# Antibody Fv substitutions against a cytochrome b5 heme-binding domain

The antibody Fv covers a surface of helices and loops on a cytochrome b5 heme-binding domain-containing protein from flowering plants (Mesangiospermae). Aromatic residues, a proline and a methionine share this surface with several lysines. Nothing here is measured in an assay: the structures and all effects on binding are model predictions.

Target sequence: MCDRSSPLRNTMELTAQQLSQYNGTDPSKPIYVAVKGRVYDVTSGKSFYGPGGPYAMFAGKDASRALAKMSKNDEDISPSLDGLSDKEIGVLNDWENKFQAKYPVVARLLN

Starting Fv: VH: QVQLVQSGAEVKKPGSSVKVSCKASGGTSTNYFIHWVRQAPGQGLEWIGRIYLDNGATNYNQKFKGRATITADKSTSTAYMELSSLRSEDTAVYYCARQELLSPPGSVYWGQGTLVTVSS VL: QIQLTQSPSSLSASVGDRVTITCSASSSKMDIYWYQQKPGKAPKAWIYYTSNLASGVPSRFSGSGSGTDYTLTISSLQPEDFATYYCQQSHNEEPTFGGGTKVEIK

Modelled complex:
């Protein structure tokens, strides 16, 4: 059993607008990515999420739908899980496990 | 379904260079790393470096900086690893490995290996 | 570089035995992968992110661990499981491998 989903201890809440500030373009700020309502600090993965990295399009954004669909397309970079198949949800859950294992959770994402 | 096919075995003299190719086929994306890993006879695996196929960005094991050069041709989905100033201790099987970046997490596919023998 | 120490370096076991292989890291918060390699063949992805089985890997395999200590367990060894197993970390941008554990027929 992999149980890394602890309650947030320092519950900070961010809007999508606030989240967008943490997109890797300001070197004085961390890089954040939201997955399934949680905001992760991915600064230690800046070779992936920073400018020029293969996941740079997700920096400062909610990547949930894009990860589920295995997509880099801008129209898929959103929190919406509407219409996703069970297989796509399974892919997203695998990604969530990776984020939980590798990156600290720093906030919840608000509507 | 993802397949990696490497160039054939090579015999080289000390002081020369070798360039090994790795052609990727299958899959639905160019959003992947190609890693190069070698294995000397009877020994474990040693990471040399990687290239992100989409934009050519590389990262190297510091041990090999200055001797290893990793390149790619995106149009043919082929990566290359060149190792210069060869010595007998560079005798190894050289593998390429494809790490998918958005396909199911943890998907890594290996080429068949290329034996490089460095002998005088 | 993050060092990975595998233990044991080799072991002999019989079909049906429970086998446990360990991988100890010099730093914590590791993404640990496991690979299976048979003689003359390329390694195969076996376990990713500590505990997830790669596609096609039999359920008798499991992975676990946290912090610096990780294991691969085979609950009931089968003839096709005799191979060398490598752990690999991917926490930072310079992956490293453990030294391998060779599982041999007793």
């Amino acid at each position: 059993m992999c149980d890394r989903s602890s309650p947030l201890r320092n519950t900070m809440e961010l809007t999508a607008q606030q989240l967008s500030q943490y997109n890797g373009t300001d070197p004085s700020k961390p890089i954040y990515v939201a997955v399934k309502g949680r905001v992760y600090d991915v600064t230690s993965g800046k070779s992936f999420y920073g400018p020029g990295g293969p996941y740079a399009m997700f920096a400062g954004k909610d990547a949930s739908r894009a990860l589920a669909k295995m997509s880099k397309n801008d129209e898929d970079i959103s929190p919406s899980l509407d219409g996703l198949s069970d297989k796509e949800i399974g892919v997203l859950n695998d990604w969530e496990n990776k984020f939980q294992a590798k990156y600290p959770v720093v906030a919840r994402l608000l509507n | 379904q993802v397949q990696l096919v490497q160039s054939g075995a090579e015999v080289k003299k000390p002081g020369s260079s070798v360039k090994v190719s790795c052609k990727a086929s299958g899959g639905t994306s160019t959003n992947y790393f190609i890693h190069w890993v070698r294995q000397a006879p009877g020994q474990g695996l040693e990471w040399i470096g990687r290239i992100y196929l989409d934009n050519g960005a590389t990262n190297y094991n510091q041990k090999f900086k200055g001797r290893a050069t990793i390149t790619a041709d995106k149009s043919t989905s082929t990566a290359y690893m060149e190792l210069s100033s060869l010595r007998s201790e560079d005798t190894a099987v050289y593998y390429c490995a494809r790490q998918e970046l958005l396909s199911p997490p943890g998907s890594v596919y290996w080429g068949q290996g290329t034996l490089v023998t460095v002998s005088s | 570089q993050i060092q990975l120490t595998q233990s044991p370096s080799s072991l002999s076991a019989s079909v049906g035995d429970r086998v446990t292989i360990t991988c100890s890291a010099s730093s914590s918060k590791m993404d640990i992968y496991w690979y299976q390699q048979k003689p003359g063949k390329a390694p195969k992805a076996w376990i990713y992110y500590t505990s997830n089985l790669a596609s096609g890997v039999p359920s008798r395999f499991s992975g676990s661990g946290s912090g610096t200590d990780y294991t691969l367990t085979i609950s009931s060894l089968q003839p096709e499981d005799f191979a060398t197993y490598y752990c690999q970390q991917s926490h930072n941008e310079e992956p490293t491998f453990g030294g391998g554990t060779k599982v041999e027929i007793k």

Numbering is sequential along each chain. Initially, heavy-chain F33, Y52 and L101 gather around target P54, while heavy-chain D54 and light-chain D31 form salt bridges with target K72 and K102, respectively. Each mutant is built from and compared with the incumbent, the best design so far.

## Light-chain E93D

Light-chain E93, in CDR-L3, rests against target S47 and hydrogen-bonds to its side chain and backbone. Shortening it to aspartate leaves computed binding about level, and the incumbent stays. D93 loses the backbone bond but reaches target F48, possibly an even trade.

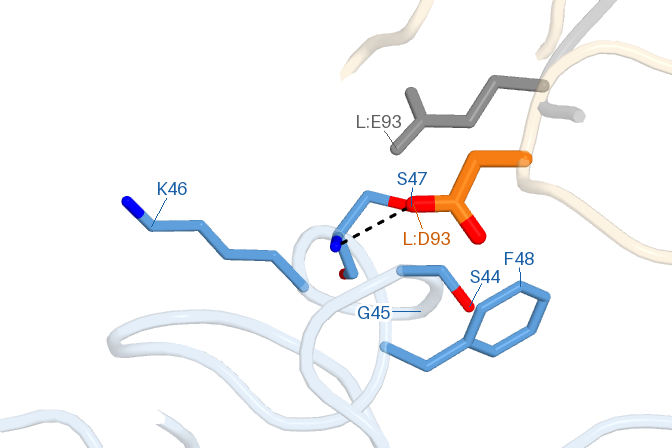
Light-chain E93D near target S47 and F48, with the old side chain gray, the new one orange and target residues blue. In every panel, a dashed line is a polar contact in that particular model; the description keeps to bonds found in a majority of the models.

## Heavy-chain R50D and L102N

Heavy-chain R50, in CDR-H2, grazes target S47, while L102, in CDR-H3, nestles against target Y55, F58, M70, S71 and K72. Substituting aspartate and asparagine is predicted to diminish binding greatly. No reliable pose emerges; the charge reversal, a polar amide in a largely hydrophobic patch, or both may be responsible.

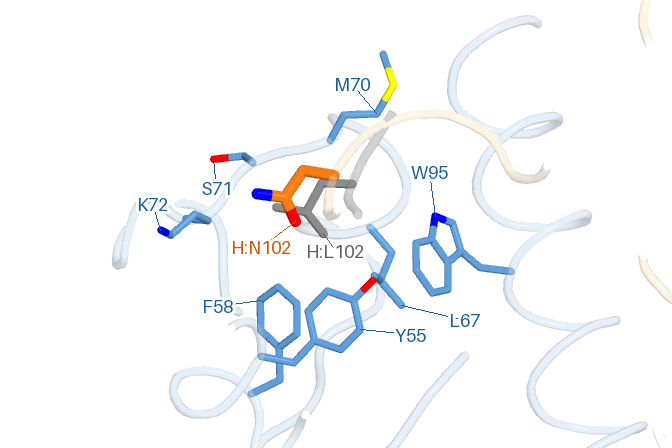
Heavy-chain L102N, overlaid on the incumbent's pose, with target Y55, F58 and M70.

## Heavy-chain L102V

Valine replaces heavy-chain L102 against the same patch. Computed binding goes down, and the pose is uncertain. The shorter, β-branched side chain may fit less well than leucine.

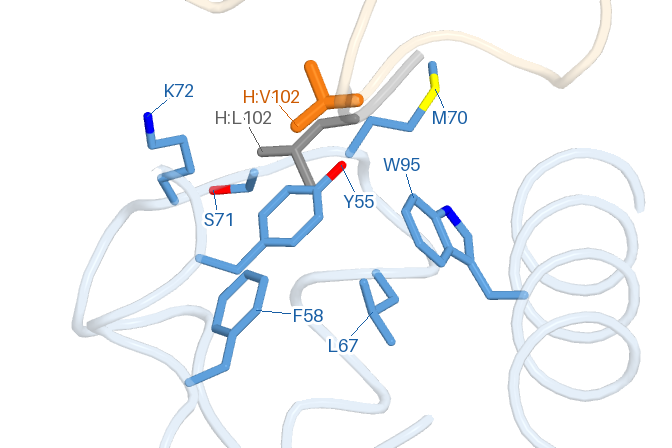
Heavy-chain L102V beside target Y55, F58 and M70.

## Heavy-chain R50V and L102I

This mutant puts valine at heavy-chain R50, near target S47, and isoleucine at heavy-chain L102, against target Y55 and F58. The pair is expected to hurt binding severely. Without a dependable pose, contacts cannot apportion the loss.

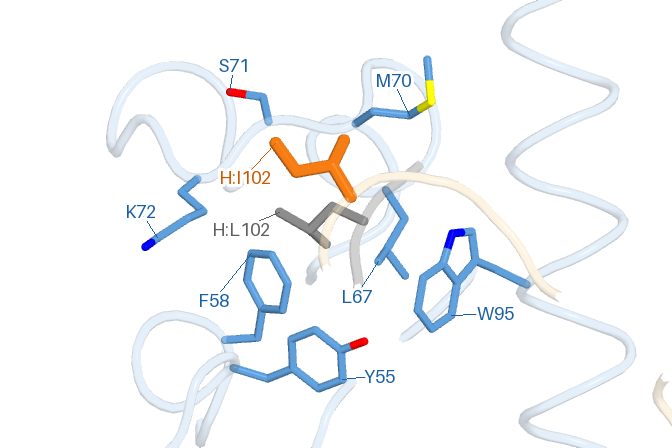
Heavy-chain L102I, superimposed on the incumbent's pose, near target Y55, F58 and M70.

## Heavy-chain L102I

Isoleucine alone replaces heavy-chain L102 in its aromatic surroundings. It is predicted to impair binding, and the pose remains unsettled. Because the residues are isomers, shape probably matters beyond hydrophobicity. The larger loss in the preceding mutant suggests that heavy-chain R50V carries its own cost.

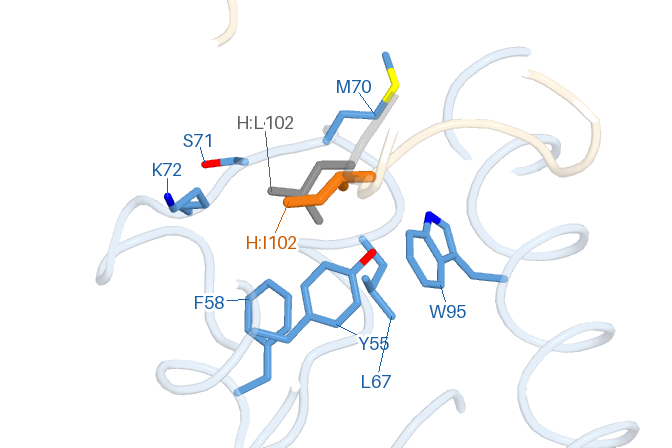
Heavy-chain L102I among target Y55, F58, M70 and K72.

## Heavy-chain P105Y and light-chain N92S

Neither heavy-chain P105, in CDR-H3, nor light-chain N92, in CDR-L3, touches the target consistently. Substituting tyrosine and serine is predicted to boost binding greatly, and this mutant becomes the incumbent.

Heavy-chain Y105 lies against target M70, V91 and D94 and hydrogen-bonds to D94, while light-chain S92 makes no lasting contact. Heavy-chain P104 now meets target V91, D94 and W95. Engaging this helix plausibly explains the gain, although neither substitution is tested alone.

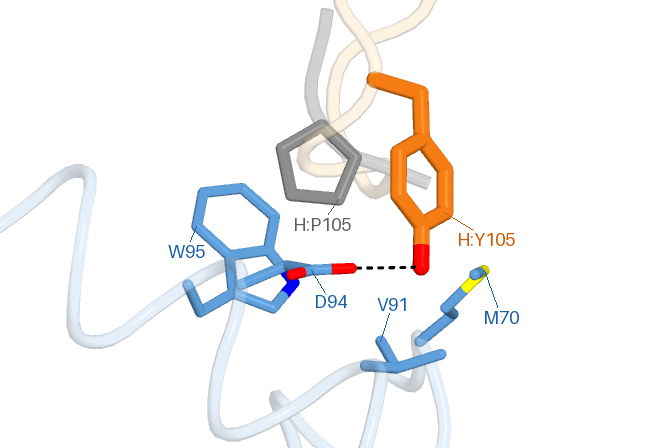
Heavy-chain P105Y with target M70, V91, D94 and W95.

## Heavy-chain S103T and P104G

Threonine replaces heavy-chain S103, which brushes target M70 and W95, and glycine replaces heavy-chain P104, which sits on target V91, D94 and W95. Computed binding goes down sharply. Both new residues only skim the target, suggesting that lost helix packing is costly.

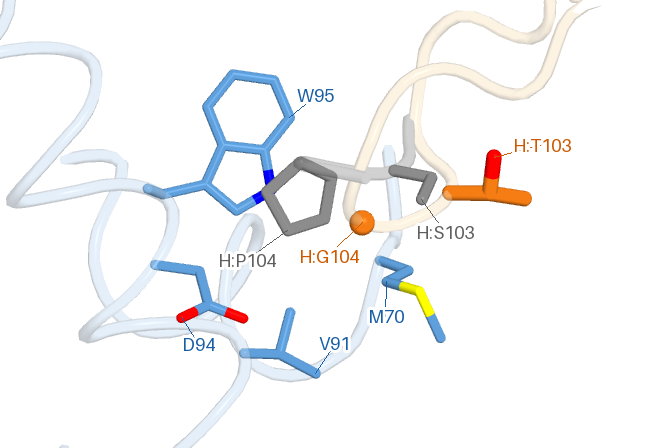
Heavy-chain S103T and P104G near target M70, V91, D94 and W95.

## Heavy-chain P104G

Here only heavy-chain P104, on the target helix, becomes glycine. This too is predicted to impair binding severely, so glycine suffices for a large loss. G104 merely grazes target M70. The proline ring probably supplies both a packing surface and loop rigidity.

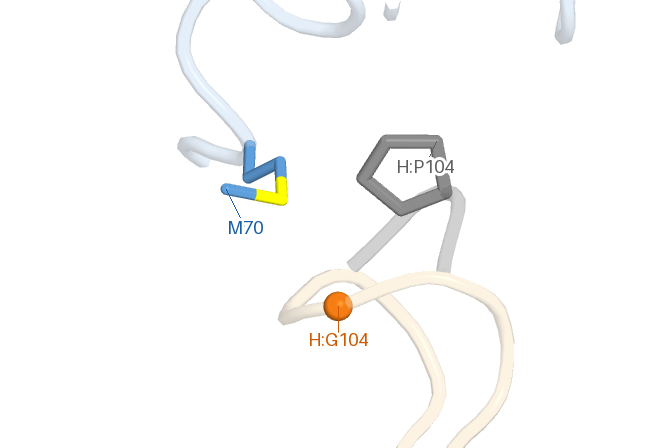
Heavy-chain P104G near target M70, with the incumbent overlaid on the mutant's pose.

## Heavy-chain Y105R and light-chain S90L

Heavy-chain Y105, contacting target M70, V91 and D94, becomes arginine; light-chain S90, in CDR-L3 and now just touching target K102, becomes leucine. Together they are expected to help binding, and both are carried forward.

Heavy-chain R105 has no persistent contact, and light-chain L90 only brushes target F48. However, light-chain H91 gains a hydrogen bond to the target S44 backbone, and light-chain E93 settles against target S47. A better-seated CDR-L3 may outweigh the lost tyrosine contacts, but the credit cannot be divided.

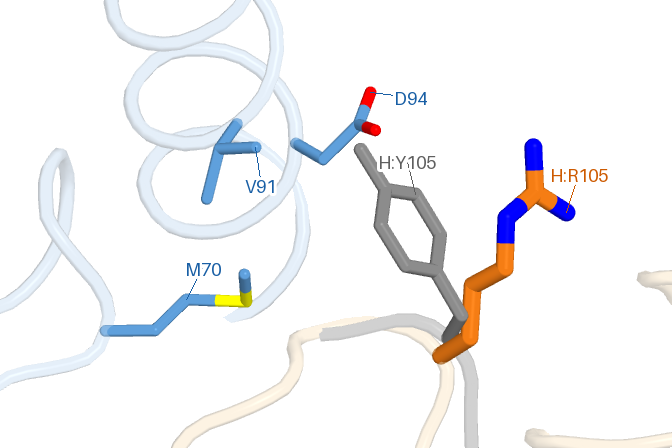
Heavy-chain Y105R with target M70, V91 and D94.

## Light-chain S92I

Light-chain S92 lightly touches target S47. Isoleucine here is predicted to diminish binding. I92 finds no stable partner, and the bond from light-chain H91 to target S44 disappears, perhaps because the added bulk shifts the loop.

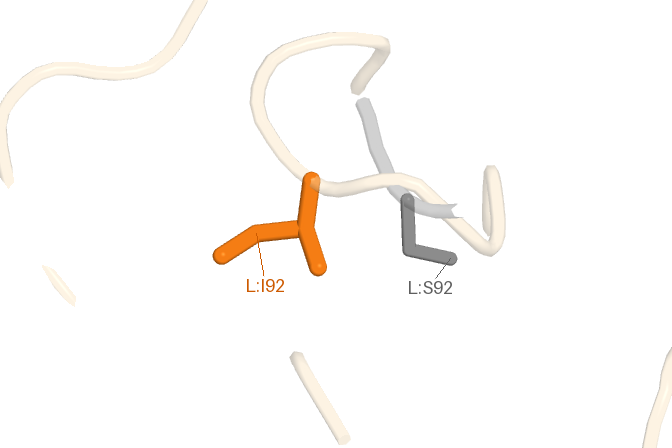
Light-chain S92I, with no target residue close enough to draw.

## Heavy-chain Y52K and light-chain Y49K

Lysines replace heavy-chain Y52, in CDR-H2 against target P54, and light-chain Y49, in CDR-L2, which leans on and hydrogen-bonds to target K98. Computed binding goes down steeply, with no trustworthy pose. Lost aromatic packing and added positive charge near target lysines are both plausible causes.

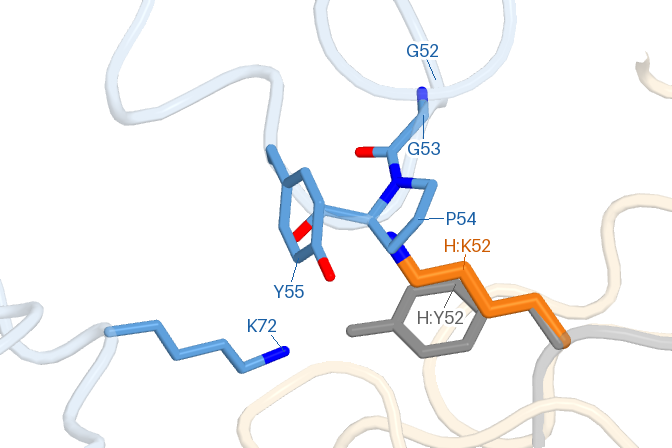
Heavy-chain Y52K, placed on the incumbent's pose, near target P54, Y55 and K72.

## Heavy-chain L101V and L102I

In CDR-H3, heavy-chain L101 contacts target P54 and Y55, and heavy-chain L102 contacts target Y55, F58, M70 and S71. Substituting valine and isoleucine is expected to hurt binding. V101 keeps its partners and adds a backbone hydrogen bond to target Y55, whereas I102 trades target Y55 and S71 for K72. This fits the earlier preference for leucine at 102, though valine may contribute.

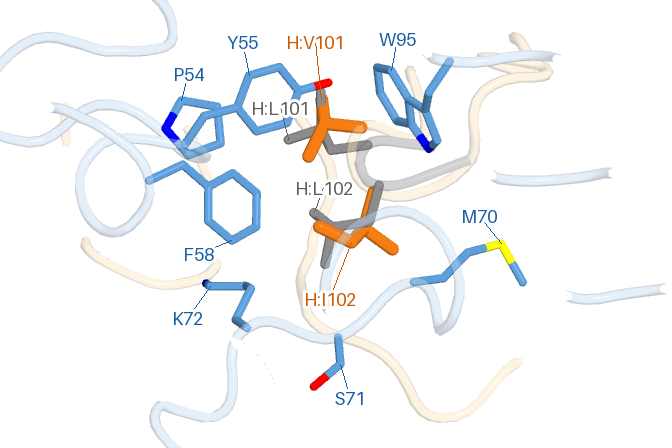
Heavy-chain L101V and L102I with target P54, Y55, F58 and M70.

## Heavy-chain N55D and light-chain Y49R

Heavy-chain N55, in CDR-H2, hydrogen-bonds to the target G52 backbone, and light-chain Y49 engages target K98. Changing them to aspartate and arginine is predicted to diminish binding greatly. The pose is unresolved, but aspartate lacks asparagine's hydrogen-bond donor and arginine may repel target K98; either could matter.

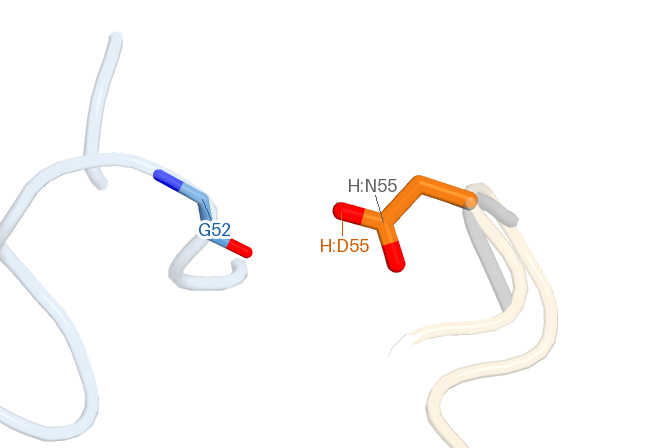
Heavy-chain N55D, overlaid on the incumbent's pose, beside target G52.

## Heavy-chain S103T

Heavy-chain S103, at the edge of target M70 and W95, becomes threonine on its own. The substitution is predicted to improve binding and joins the incumbent. T103 touches the same residues just as lightly, but heavy-chain L102 gains a backbone hydrogen bond to target Y55. The branched side chain may act by steadying CDR-H3.

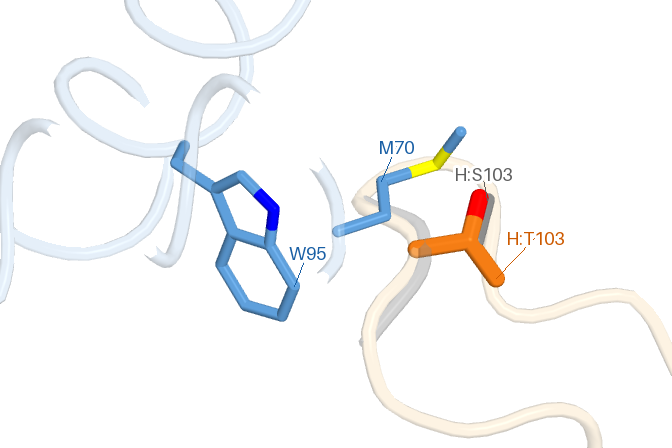
Heavy-chain S103T beside target M70 and W95.

## Heavy-chain A57Y

Tyrosine replaces heavy-chain A57, a CDR-H2 residue grazing target G52. Computed binding is essentially unchanged, so alanine stays. Y57 lies across target G52 and G53, and light-chain H91 reaches target Y103, but these added contacts bring no evident benefit.

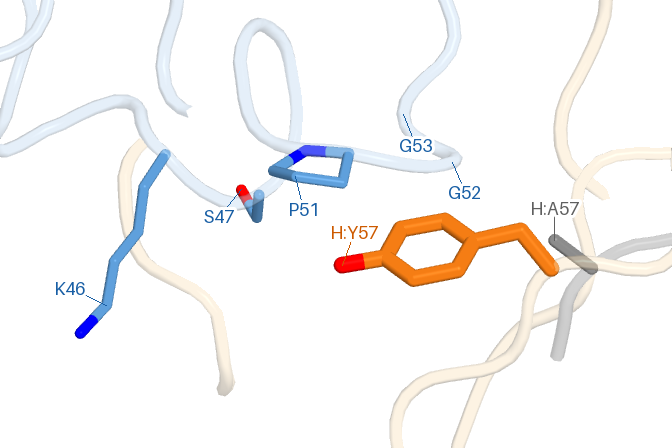
Heavy-chain A57Y near target P51, G52 and G53.

## Light-chain K29V

Light-chain K29, in CDR-L1, makes marginal contact with target K102. With valine here, computed binding goes down. V29 has no regular contact, and packing against target K102 passes from light-chain D31 to light-chain M30 and Y49. This rearrangement does not clearly explain the loss.

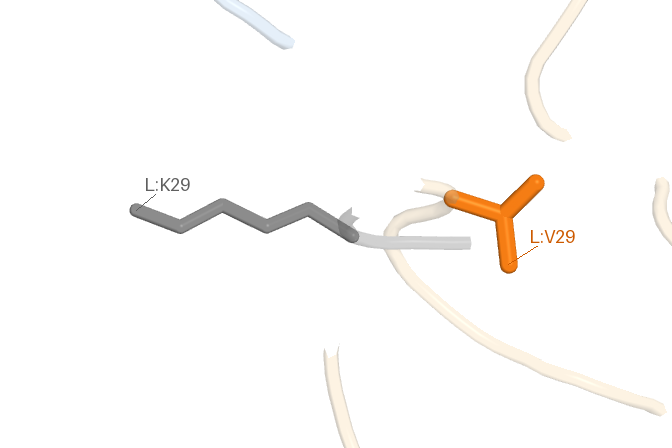
Light-chain K29V, with the incumbent overlaid on the mutant's pose and no target residue near enough to draw.

## Heavy-chain D54Y

Heavy-chain D54, in CDR-H2, forms a salt bridge with target K72. Tyrosine in its place is predicted to impair binding. Y54 scarcely reaches the lysine, and heavy-chain N31, in CDR-H1, loses its hydrogen bond to it. The negative charge probably helps hold target K72 in position.

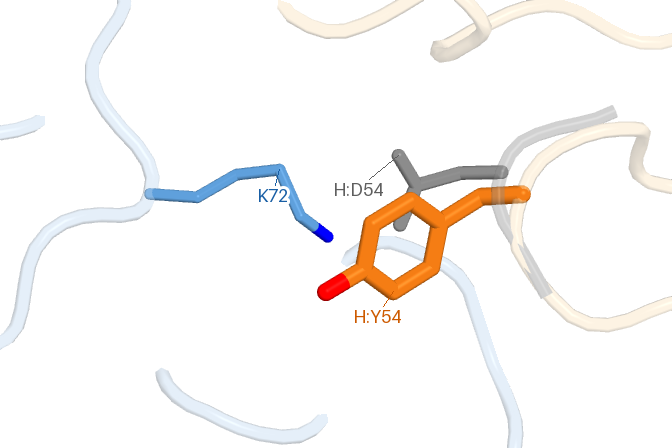
Heavy-chain D54Y beside target K72.

## The final design and what the target favors

The best design carries heavy-chain S103T and P105R with light-chain S90L and N92S. Its modelled interface is confident, and it is predicted to bind far better than the starting Fv.

Final Fv: VH: QVQLVQSGAEVKKPGSSVKVSCKASGGTSTNYFIHWVRQAPGQGLEWIGRIYLDNGATNYNQKFKGRATITADKSTSTAYMELSSLRSEDTAVYYCARQELLTPRGSVYWGQGTLVTVSS VL: QIQLTQSPSSLSASVGDRVTITCSASSSKMDIYWYQQKPGKAPKAWIYYTSNLASGVPSRFSGSGSGTDYTLTISSLQPEDFATYYCQQLHSEEPTFGGGTKVEIK

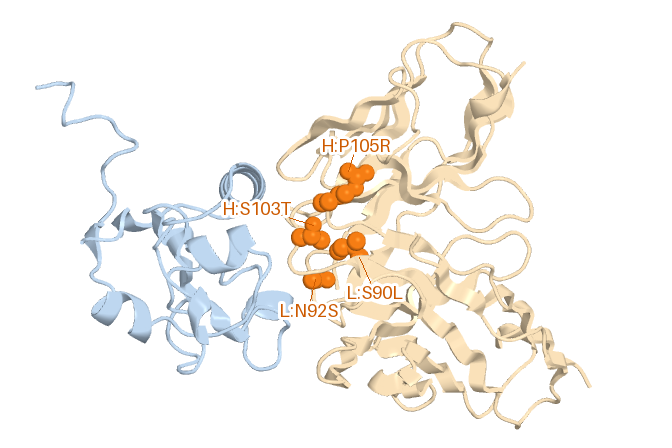
The final complex, with the target pale blue, the binder pale orange and side chains that differ from the start as orange spheres.

The predictions favor a hydrophobic CDR-H3 of specific shape: heavy-chain L101 on target P54 and Y55, heavy-chain L102 on target Y55 and F58, and heavy-chain P104 against target V91, D94, W95 and K98. Around this core, heavy-chain D54 and light-chain D31 pair with target K72 and K102. Heavy-chain Y52 and light-chain Y49 offer aromatic faces to target P54 and K98, while heavy-chain N55 and light-chain H91 bond to the target backbone.

Small hydroxyl side chains appear to support the loops, with threonine favored at heavy-chain 103 and serine over isoleucine at light-chain 92. The predictions disfavor β-branching at heavy-chain 102, glycine at heavy-chain 104, tyrosine at heavy-chain 54 and valine at light-chain 29. On evidence from paired substitutions, they also favor keeping heavy-chain R50 and avoiding positive charges in place of the two interface tyrosines.